Client: The target is the MIP18 family-like domain-containing protein.

Target sequence: MISEKLILTALKHVLDPEIGINIVDLGLIYEVKVENGDVHIKMTMTTPGCPLHASISKGAEEAVKQLPGVDSVKVDLVWAPPWTPDRLSDWAKKQLGR

Starting minibinder: SGEDDEEFEDDLEDFMVLAIFKINGKIRLSEYMRRRLRKIAKRYADRRDEFIDRLAEFLDDKTMEKVKKLFDKAAKEPDQ

Folding the sequences together gives this model.
């Protein structure tokens, strides 16, 4: 059975290529829902209108669909609530000098 | 168990993900990811059969053949 924890572990290897920090530590993952083998991810970007959103969301989809027990992956980009630097993990804050 | 069980489970999941990425070849491993694989393999080298048996609960036999080779290679690689 696929778990939210394993999905987040995979997502920690997907980077925002401009920042060089993974999308989980950046606080970009708003929701992970798992129903049997169907995975639905709500995520955002640090900047509205980020031109890299398609490649980052594709990377997230690719990372998760390889996991055992995953039948489908849907990644929804959402803009509400807006991302703020408060969503950074403690590690990510340290990396960015905050 | 406690915190040691959590660390083992975290390392197991991280290794599984990185091994899948390496074996499938669809996500290119960064130097950080390769170092992470080596670190985990070295940490559990003296508990190899336990670690491998736990991975086998999630992965099919063909994948596990490749995972065993990856683990053994990573456990013996120099720290660089």
């Amino acid at each position: 059975m696929i778990s939210e924890k394993l999905i987040l572990t995979a997502l920690k290897h997907v980077l925002d290529p401009e920042i060089g920090i993974n999308i989980v530590d950046l606080g970009l993952i708003y929701e992970v829902k798992v129903e049997n083998g169907d995975v639905h991810i709500k995520m955002t970007m640090t900047t509205p209108g980020c031109p890299l959103h398609a490649s980052i969301s594709k990377g997230a989809e690719e990372a998760v669909k390889q996991l055992p027990g995953v039948d489908s992956v849907k990644v929804d980009l959402v803009w509400a609530p807006p991302w703020t630097p408060d969503r950074l993990s403690d590690w990510a804050k340290k990396q960015l000098g905050r | 168990s406690g915190e040691d069980d959590e660390e083992f489970e975290d390392d197991l999941e991280d290794f599984m993900v990185l091994a899948i990425f390496k074996i499938n070849g669809k996500i290119r491993l960064s130097e950080y990811m390769r170092r992470r694989l080596r670190k985990i393999a070295k940490r559990y080298a003296d508990r190899r059969d336990e670690f491998i048996d736990r991975l086998a609960e999630f992965l099919d036999d063909k994948t596990m053949e490749k995972v065993k080779k990856l683990f053994d290679k990573a456990a013996k690689e120099p720290d660089q």

Consultant: All the structures and binding outcomes here are computed estimates, and none has been measured.

Client: The first variant has leucine in place of Glu9 and asparagine in place of Val17, in the binder's first helix. Glu9 grazes target Lys5, and Val17 rests on target Thr9 and Ala10. Would you expect a looser hold?

Consultant: Yes, the predicted hold is far looser. No reliable bound arrangement emerges, possibly because a polar amide is costly to bury where valine sat, though either change could contribute.

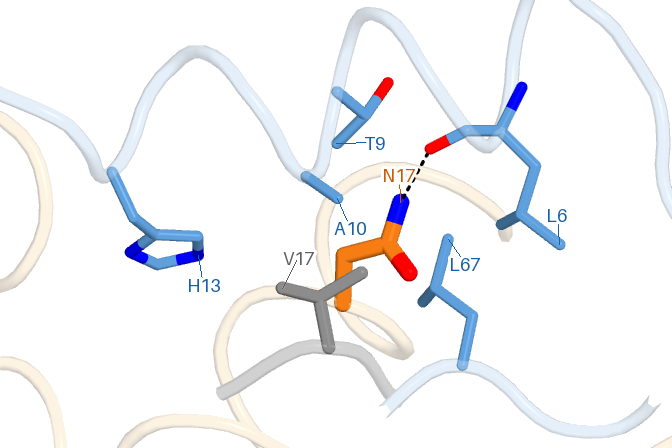
Asparagine (orange) in place of Val17 (gray), with target Leu6, Thr9, Ala10, His13 and Leu67 in blue. Throughout, dashed lines are the polar contacts of just the one model drawn; the text follows the consensus of the predictions, so the two can differ.

Client: In the same helix, Asp14 lies against target Thr9 and hydrogen-bonds to target His13, which Leu18 also contacts. Is glutamate in place of both Asp14 and Leu18 bad news for binding?

Consultant: Yes, it is predicted to be bad news. Glu18 still meets target His13, but Glu14 loses the hydrogen bond and only brushes target Thr9. That loss, or a charge replacing hydrophobic leucine, may be responsible.

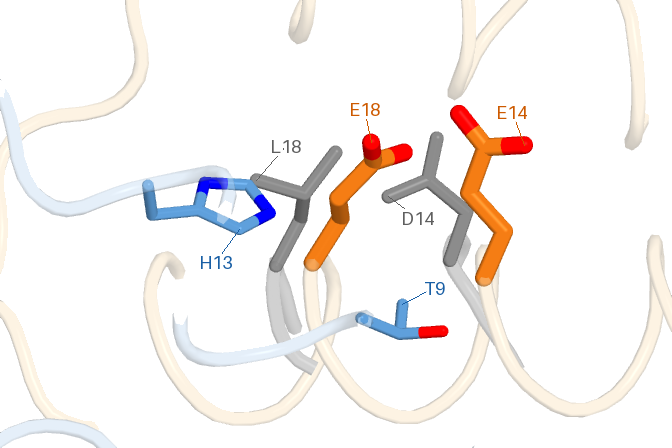
Glutamate in place of Asp14 and Leu18, beside target Thr9 and His13.

Client: Is binding worse or better with asparagine in place of Asp14 and isoleucine in place of Val17, two residues that touch target Thr9?

Consultant: Neither; predicted binding is about the same. Asn14 keeps the hydrogen bond to target His13, suggesting that a charge is unnecessary there. Ile17 adds target Leu6, while binder Glu13 and Met33 lose some packing.

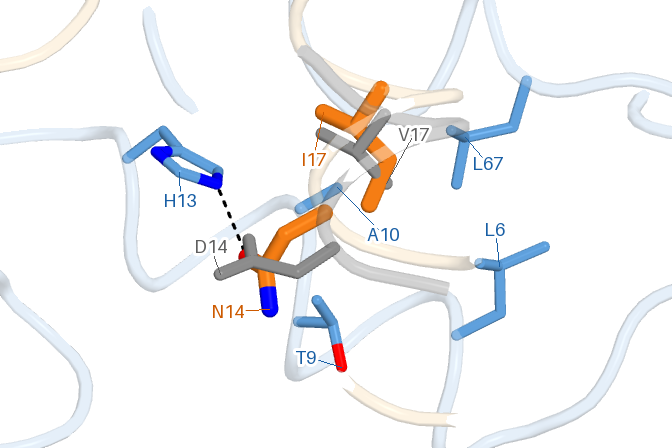
Asparagine in place of Asp14 and isoleucine in place of Val17, near target Leu6, Thr9, Ala10 and His13.

Client: First-helix Glu13 contacts target Leu6 and forms a salt bridge with target Lys5, while loop residue Leu59 meets target Pro68. Does alanine in place of Glu13, with phenylalanine in place of Leu59, make a stronger partner than the parent?

Consultant: No, a roughly equivalent one, as modelled. Ala13 touches target Thr9, Phe59 has no lasting contact, and binder Ile20 gains target Leu67. The salt bridge and the Leu59 contact both seem dispensable.

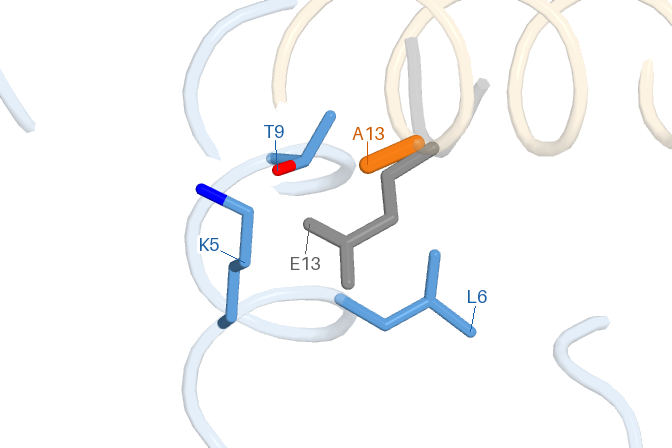
Alanine in place of Glu13, with target Lys5, Leu6 and Thr9.

Client: Would you expect alanine in place of Asp14 and isoleucine in place of Leu59 to loosen the hold? The old residues engage target His13 and Pro68, respectively.

Consultant: Yes, the computed hold loosens greatly. Ala14 skims target Thr9, and its methyl group cannot hydrogen-bond to target His13. Ile59 loses its contact too, but that was tolerated with phenylalanine, so the missing bond is the likelier cause.

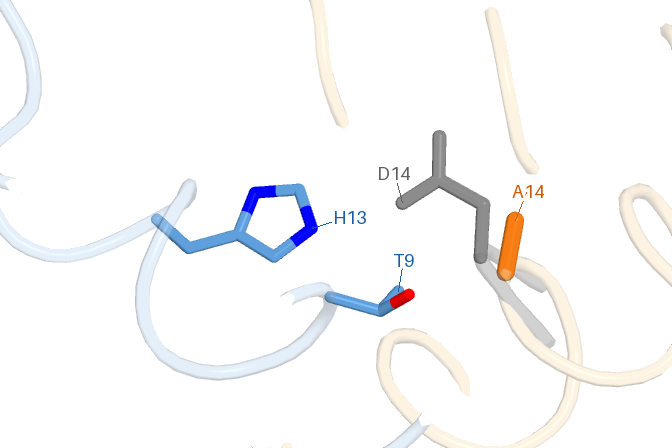
Alanine in place of Asp14, with target Thr9 and His13.

Client: First-helix Phe21 sits among target Ala10, His13, Ala63 and Gln66. Is tryptophan in place of Phe21 bad news, together with glutamate in place of Asp14, the partner of target His13?

Consultant: No, it's good news for predicted binding, and this variant becomes the parent. Trp21 keeps those neighbours and hydrogen-bonds to the backbone of target Ala63, which phenylalanine's ring cannot do. Glu14 retains its bond to target His13. Binder Val17, Lys26 and Tyr32 gain target Leu67, Gln66 and His13, respectively, while Ile27 leaves target Glu62. The indole plausibly drives the gain, though it is not tested alone.

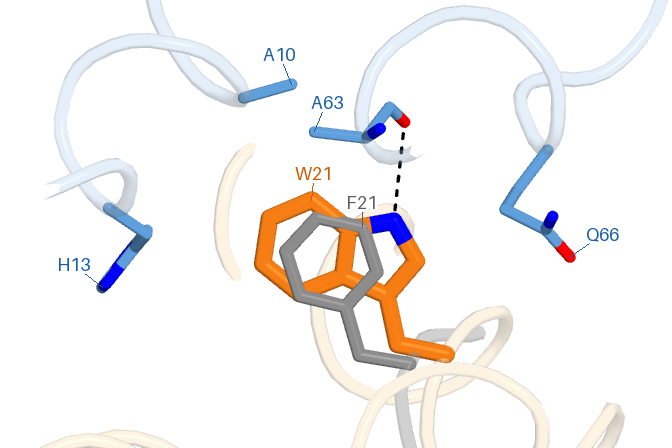
Tryptophan in place of Phe21, among target Ala10, His13, Ala63 and Gln66.

Client: Third-helix Phe58 grazes target Met1 and Pro68, and fourth-helix Ala75 has no stable contact. Is binding worse or better with tyrosine in place of Phe58 and asparagine in place of Ala75?

Consultant: Neither; the prediction hardly moves. Tyr58 makes the same light contacts and Asn75 stays off the target, so the added polar groups probably have little to engage.

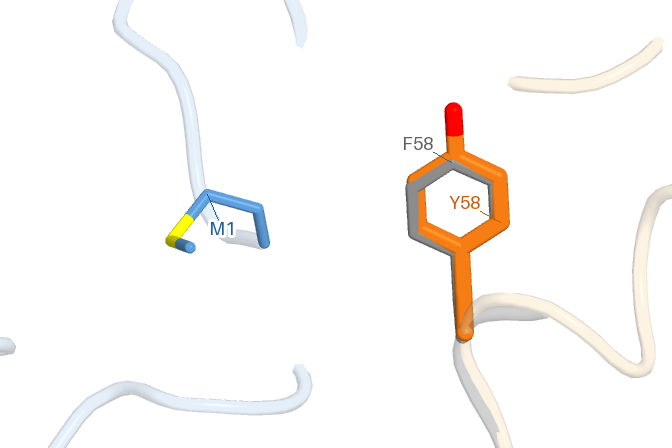
Tyrosine in place of Phe58, beside target Met1.

Client: Does arginine in place of Glu14, with alanine in place of Phe58, give a stronger partner? Glu14 holds target Thr9 and His13, while Phe58 skims target Met1 and Pro68.

Consultant: No, a much weaker one is predicted. Arg14 loses the hydrogen bond, Ala58 only brushes target Pro68, and binder Val17 and Tyr32 lose their recently gained contacts. A long, positive side chain may suit target His13 poorly, though removing the ring could also matter.

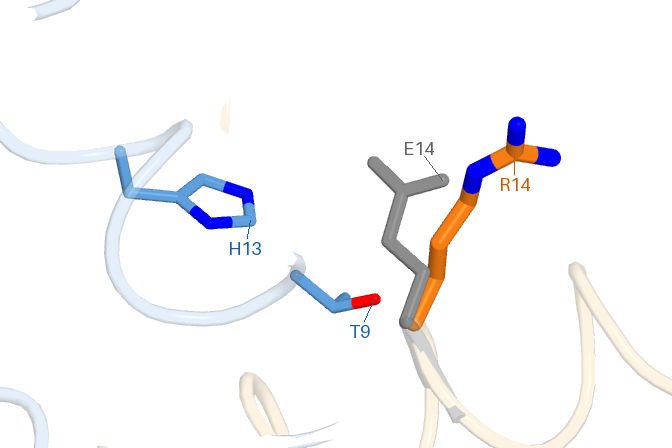
Arginine in place of Glu14, with target Thr9 and His13.

Client: In the first helix, Glu13 pairs with target Lys5, and both it and Met16 lean on target Leu6. Would you expect leucine in place of Glu13 and Met16 to loosen the hold?

Consultant: No, the modelled hold tightens, and both changes pass into the parent. Leu13 lies across target Lys5, Leu6 and Thr9. Leu16 only grazes target Leu6 and Pro68, and binder Val17 loses target Leu6. Hydrophobic coverage at position 13 may be worth more than an exposed salt bridge, but the two changes are not separated.

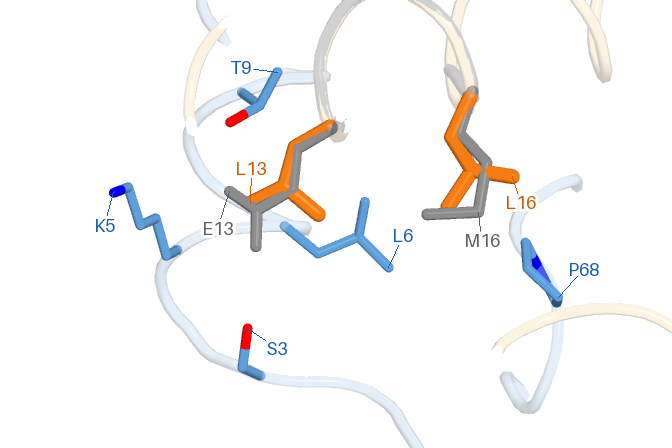
Leucine in place of Glu13 and Met16, near target Lys5, Leu6, Thr9 and Pro68.

Client: Val17 nestles against target Thr9, Ala10 and Leu67, and Trp21 bonds to target Ala63. Is tryptophan in place of Val17, with tyrosine in place of Trp21, bad news?

Consultant: Yes, very bad news in the prediction, which yields no trustworthy placement of the binder. Tryptophan probably overfills a space that accepts valine or isoleucine, and tyrosine may not reproduce the indole's bond.

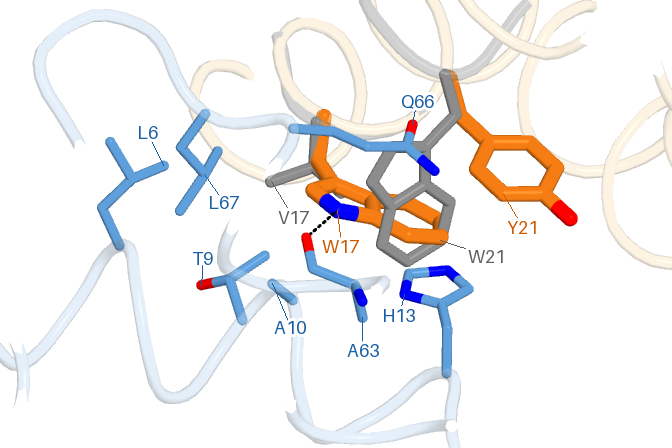
Tryptophan in place of Val17 and tyrosine in place of Trp21, with target Thr9, Ala10, His13, Ala63 and Leu67.

Client: Is binding worse or better with tyrosine in place of both Glu9 and Phe58? Glu9 skims target Lys5, and Phe58 now rests on target Met1.

Consultant: Neither; computed binding is much the same. Tyr9 settles against target Lys5, while Tyr58 lightly touches target Met1 and Pro68. Extra contact at this edge appears to add little.

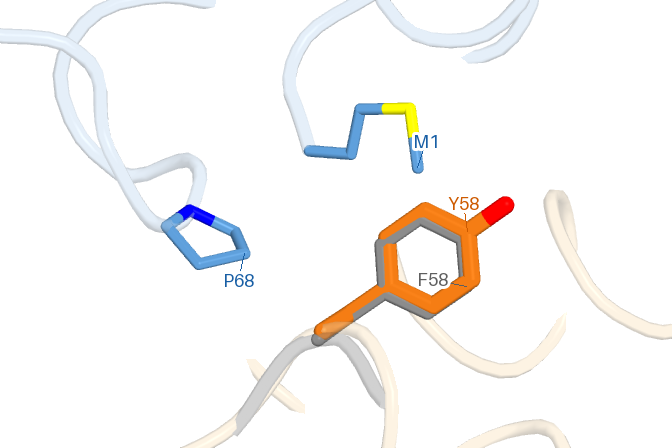
Tyrosine in place of Phe58, with target Met1 and Pro68.

Client: Loop residue Ile27 contacts target Ala63, and second-helix Arg34 has no regular contact. Does valine in place of Ile27, with lysine in place of Arg34, give a stronger partner?

Consultant: No, a comparable one is expected. Val27 just reaches target Glu62, Ala63 and Gln66, and Lys34 stays clear. Binder Asn24 loses its hydrogen bond to target Gln66, which suggests that bond is not essential.

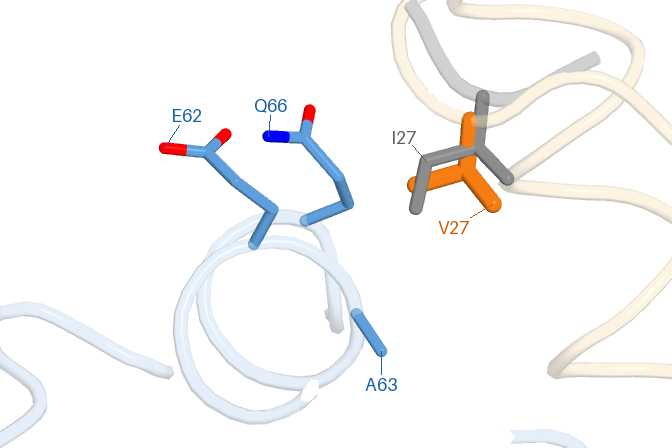
Valine in place of Ile27, near target Glu62, Ala63 and Gln66.

Client: Would you expect a looser hold from combining tyrosine in place of Glu9, beside target Lys5, with valine in place of Ile27, against target Ala63?

Consultant: No, the predicted hold is essentially unchanged. Again Tyr9 leans on target Lys5, Val27 makes only faint contacts, and Asn24 loses its bond. Both changed positions seem tolerant.

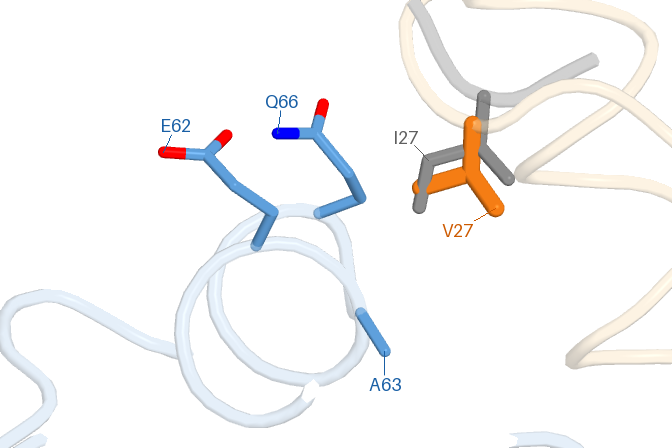
Valine in place of Ile27, with target Glu62, Ala63 and Gln66.

Client: Leu16 brushes target Leu6 and Pro68, and loop residue Lys26 lies along target Gln66. Is glutamate in place of both Leu16 and Lys26 bad news?

Consultant: Yes, predicted binding weakens. Glu16 contacts target Leu6 and Glu26 keeps target Gln66, but binder Ile20 shifts from that glutamine to target Pro68, and Asn24 loses its bond. Binder Glu14 and Val17 gain packing, so contacts alone give no clear explanation. A charge beside hydrophobic target residues may be the cost.

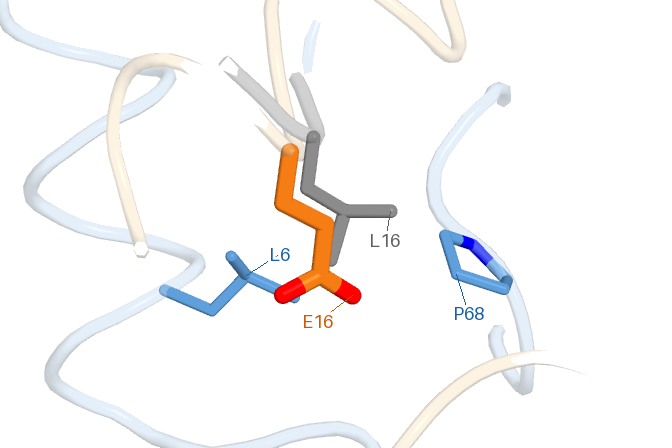
Glutamate in place of Leu16, with target Leu6 and Pro68.

Client: Is binding worse or better with tyrosine in place of Glu9 and methionine in place of Arg54? Glu9 grazes target Lys5, and third-helix Arg54 has no persistent contact.

Consultant: Neither; it is modelled as about level. Tyr9 meets target Lys5 and binder Leu16 sits more firmly on target Leu6, apparently to little effect. Met54 remains off the interface.

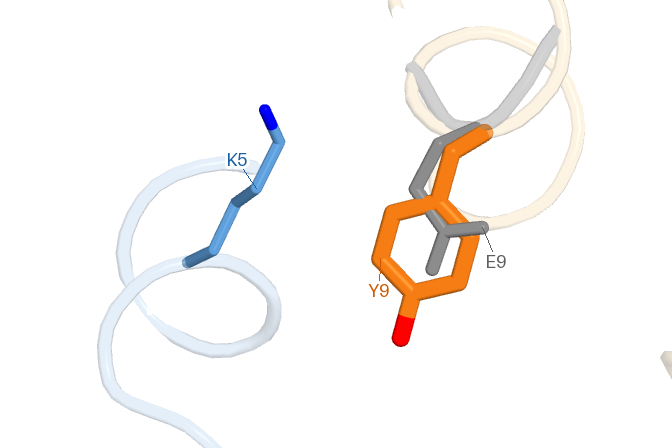
Tyrosine in place of Glu9, beside target Lys5.

Client: Leu16 skims target Leu6 and Pro68, and first-helix Asn24 hydrogen-bonds to target Gln66. Does isoleucine in place of Leu16, with tyrosine in place of Asn24, give a stronger partner?

Consultant: No, a weaker one is predicted. Ile16 rests on target Pro68, and Tyr24 scarcely reaches target Gln66. Losing that bond was tolerated earlier, so tyrosine's bulk or isoleucine's poorer fit to a helix may matter more.

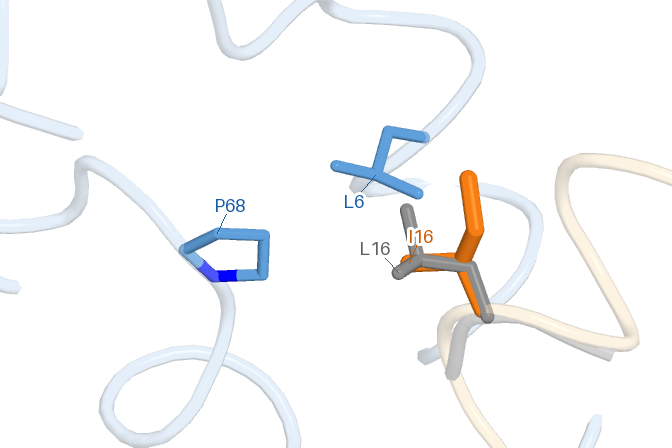
Isoleucine in place of Leu16, with target Leu6 and Pro68.

Client: First-helix Glu6 and Glu9 both brush target Lys5. Would you expect aspartate in place of each to loosen the hold?

Consultant: No, the computed hold stays about the same. Asp6 loses steady contact, while Asp9 still grazes target Lys5. Both keep their charge, and such light contacts probably contribute little.

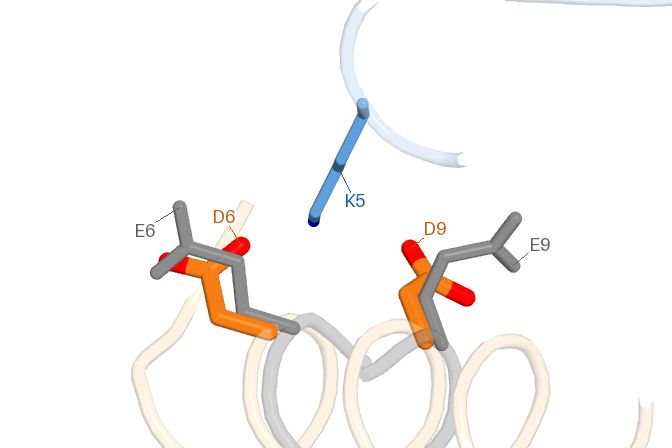
Aspartate in place of Glu6 and Glu9, with target Lys5.

Client: Is tyrosine in place of Asn24, with isoleucine in place of Phe58, bad news? Asn24 bonds to target Gln66, and Phe58 leans on target Met1.

Consultant: Yes, predicted binding is far worse. Tyr24 has no stable contact, Ile58 only skims target Met1, and binder Ile20 loses target Gln66. Weakening both areas together may explain the large drop, though neither change is isolated.

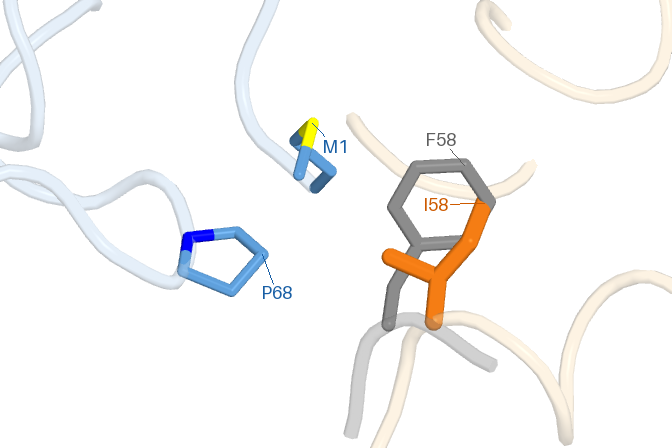
Isoleucine in place of Phe58, with target Met1 and Pro68.

Client: Which design comes out best overall?

Consultant: The one with leucine in place of Glu13 and Met16, glutamate in place of Asp14, and tryptophan in place of Phe21. It is predicted to bind far better than the start, with a confidently modelled interface.

Final sequence: SGEDDEEFEDDLLEFLVLAIWKINGKIRLSEYMRRRLRKIAKRYADRRDEFIDRLAEFLDDKTMEKVKKLFDKAAKEPDQ

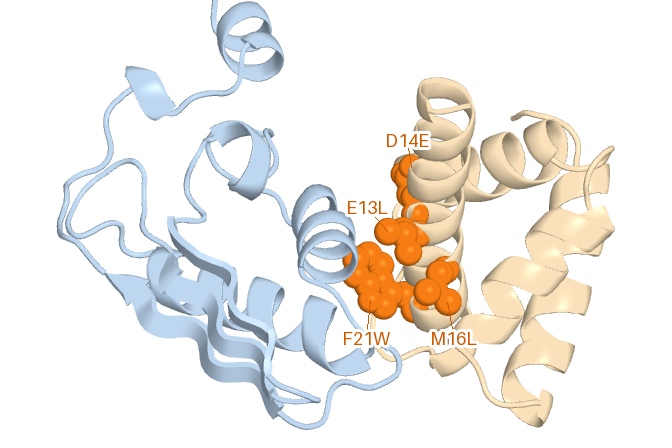
The final complex, with the target pale blue, the binder pale orange and side chains that differ from the start as orange spheres.

Client: What does this target want from a binder?

Consultant: The predictions favor an interface carried by the binder's first helix, although paired changes make each preference an inference. They favor leucine at 13, over target Lys5, Leu6 and Thr9, and valine or isoleucine at 17, against target Thr9 and Ala10. Position 21 suits tryptophan, which both packs and bonds to the backbone of target Ala63. Position 14 wants a hydrogen bond to target His13, which aspartate, asparagine or glutamate can supply. Around these, the predictions favor keeping leucine at 16 and 18, asparagine at 24 and an aromatic ring at 58.

They argue against alanine or arginine at 14, asparagine or tryptophan at 17, glutamate at 16 or 18, and tyrosine at 24. Extra packing from position 9 onto target Lys5 brings no predicted gain.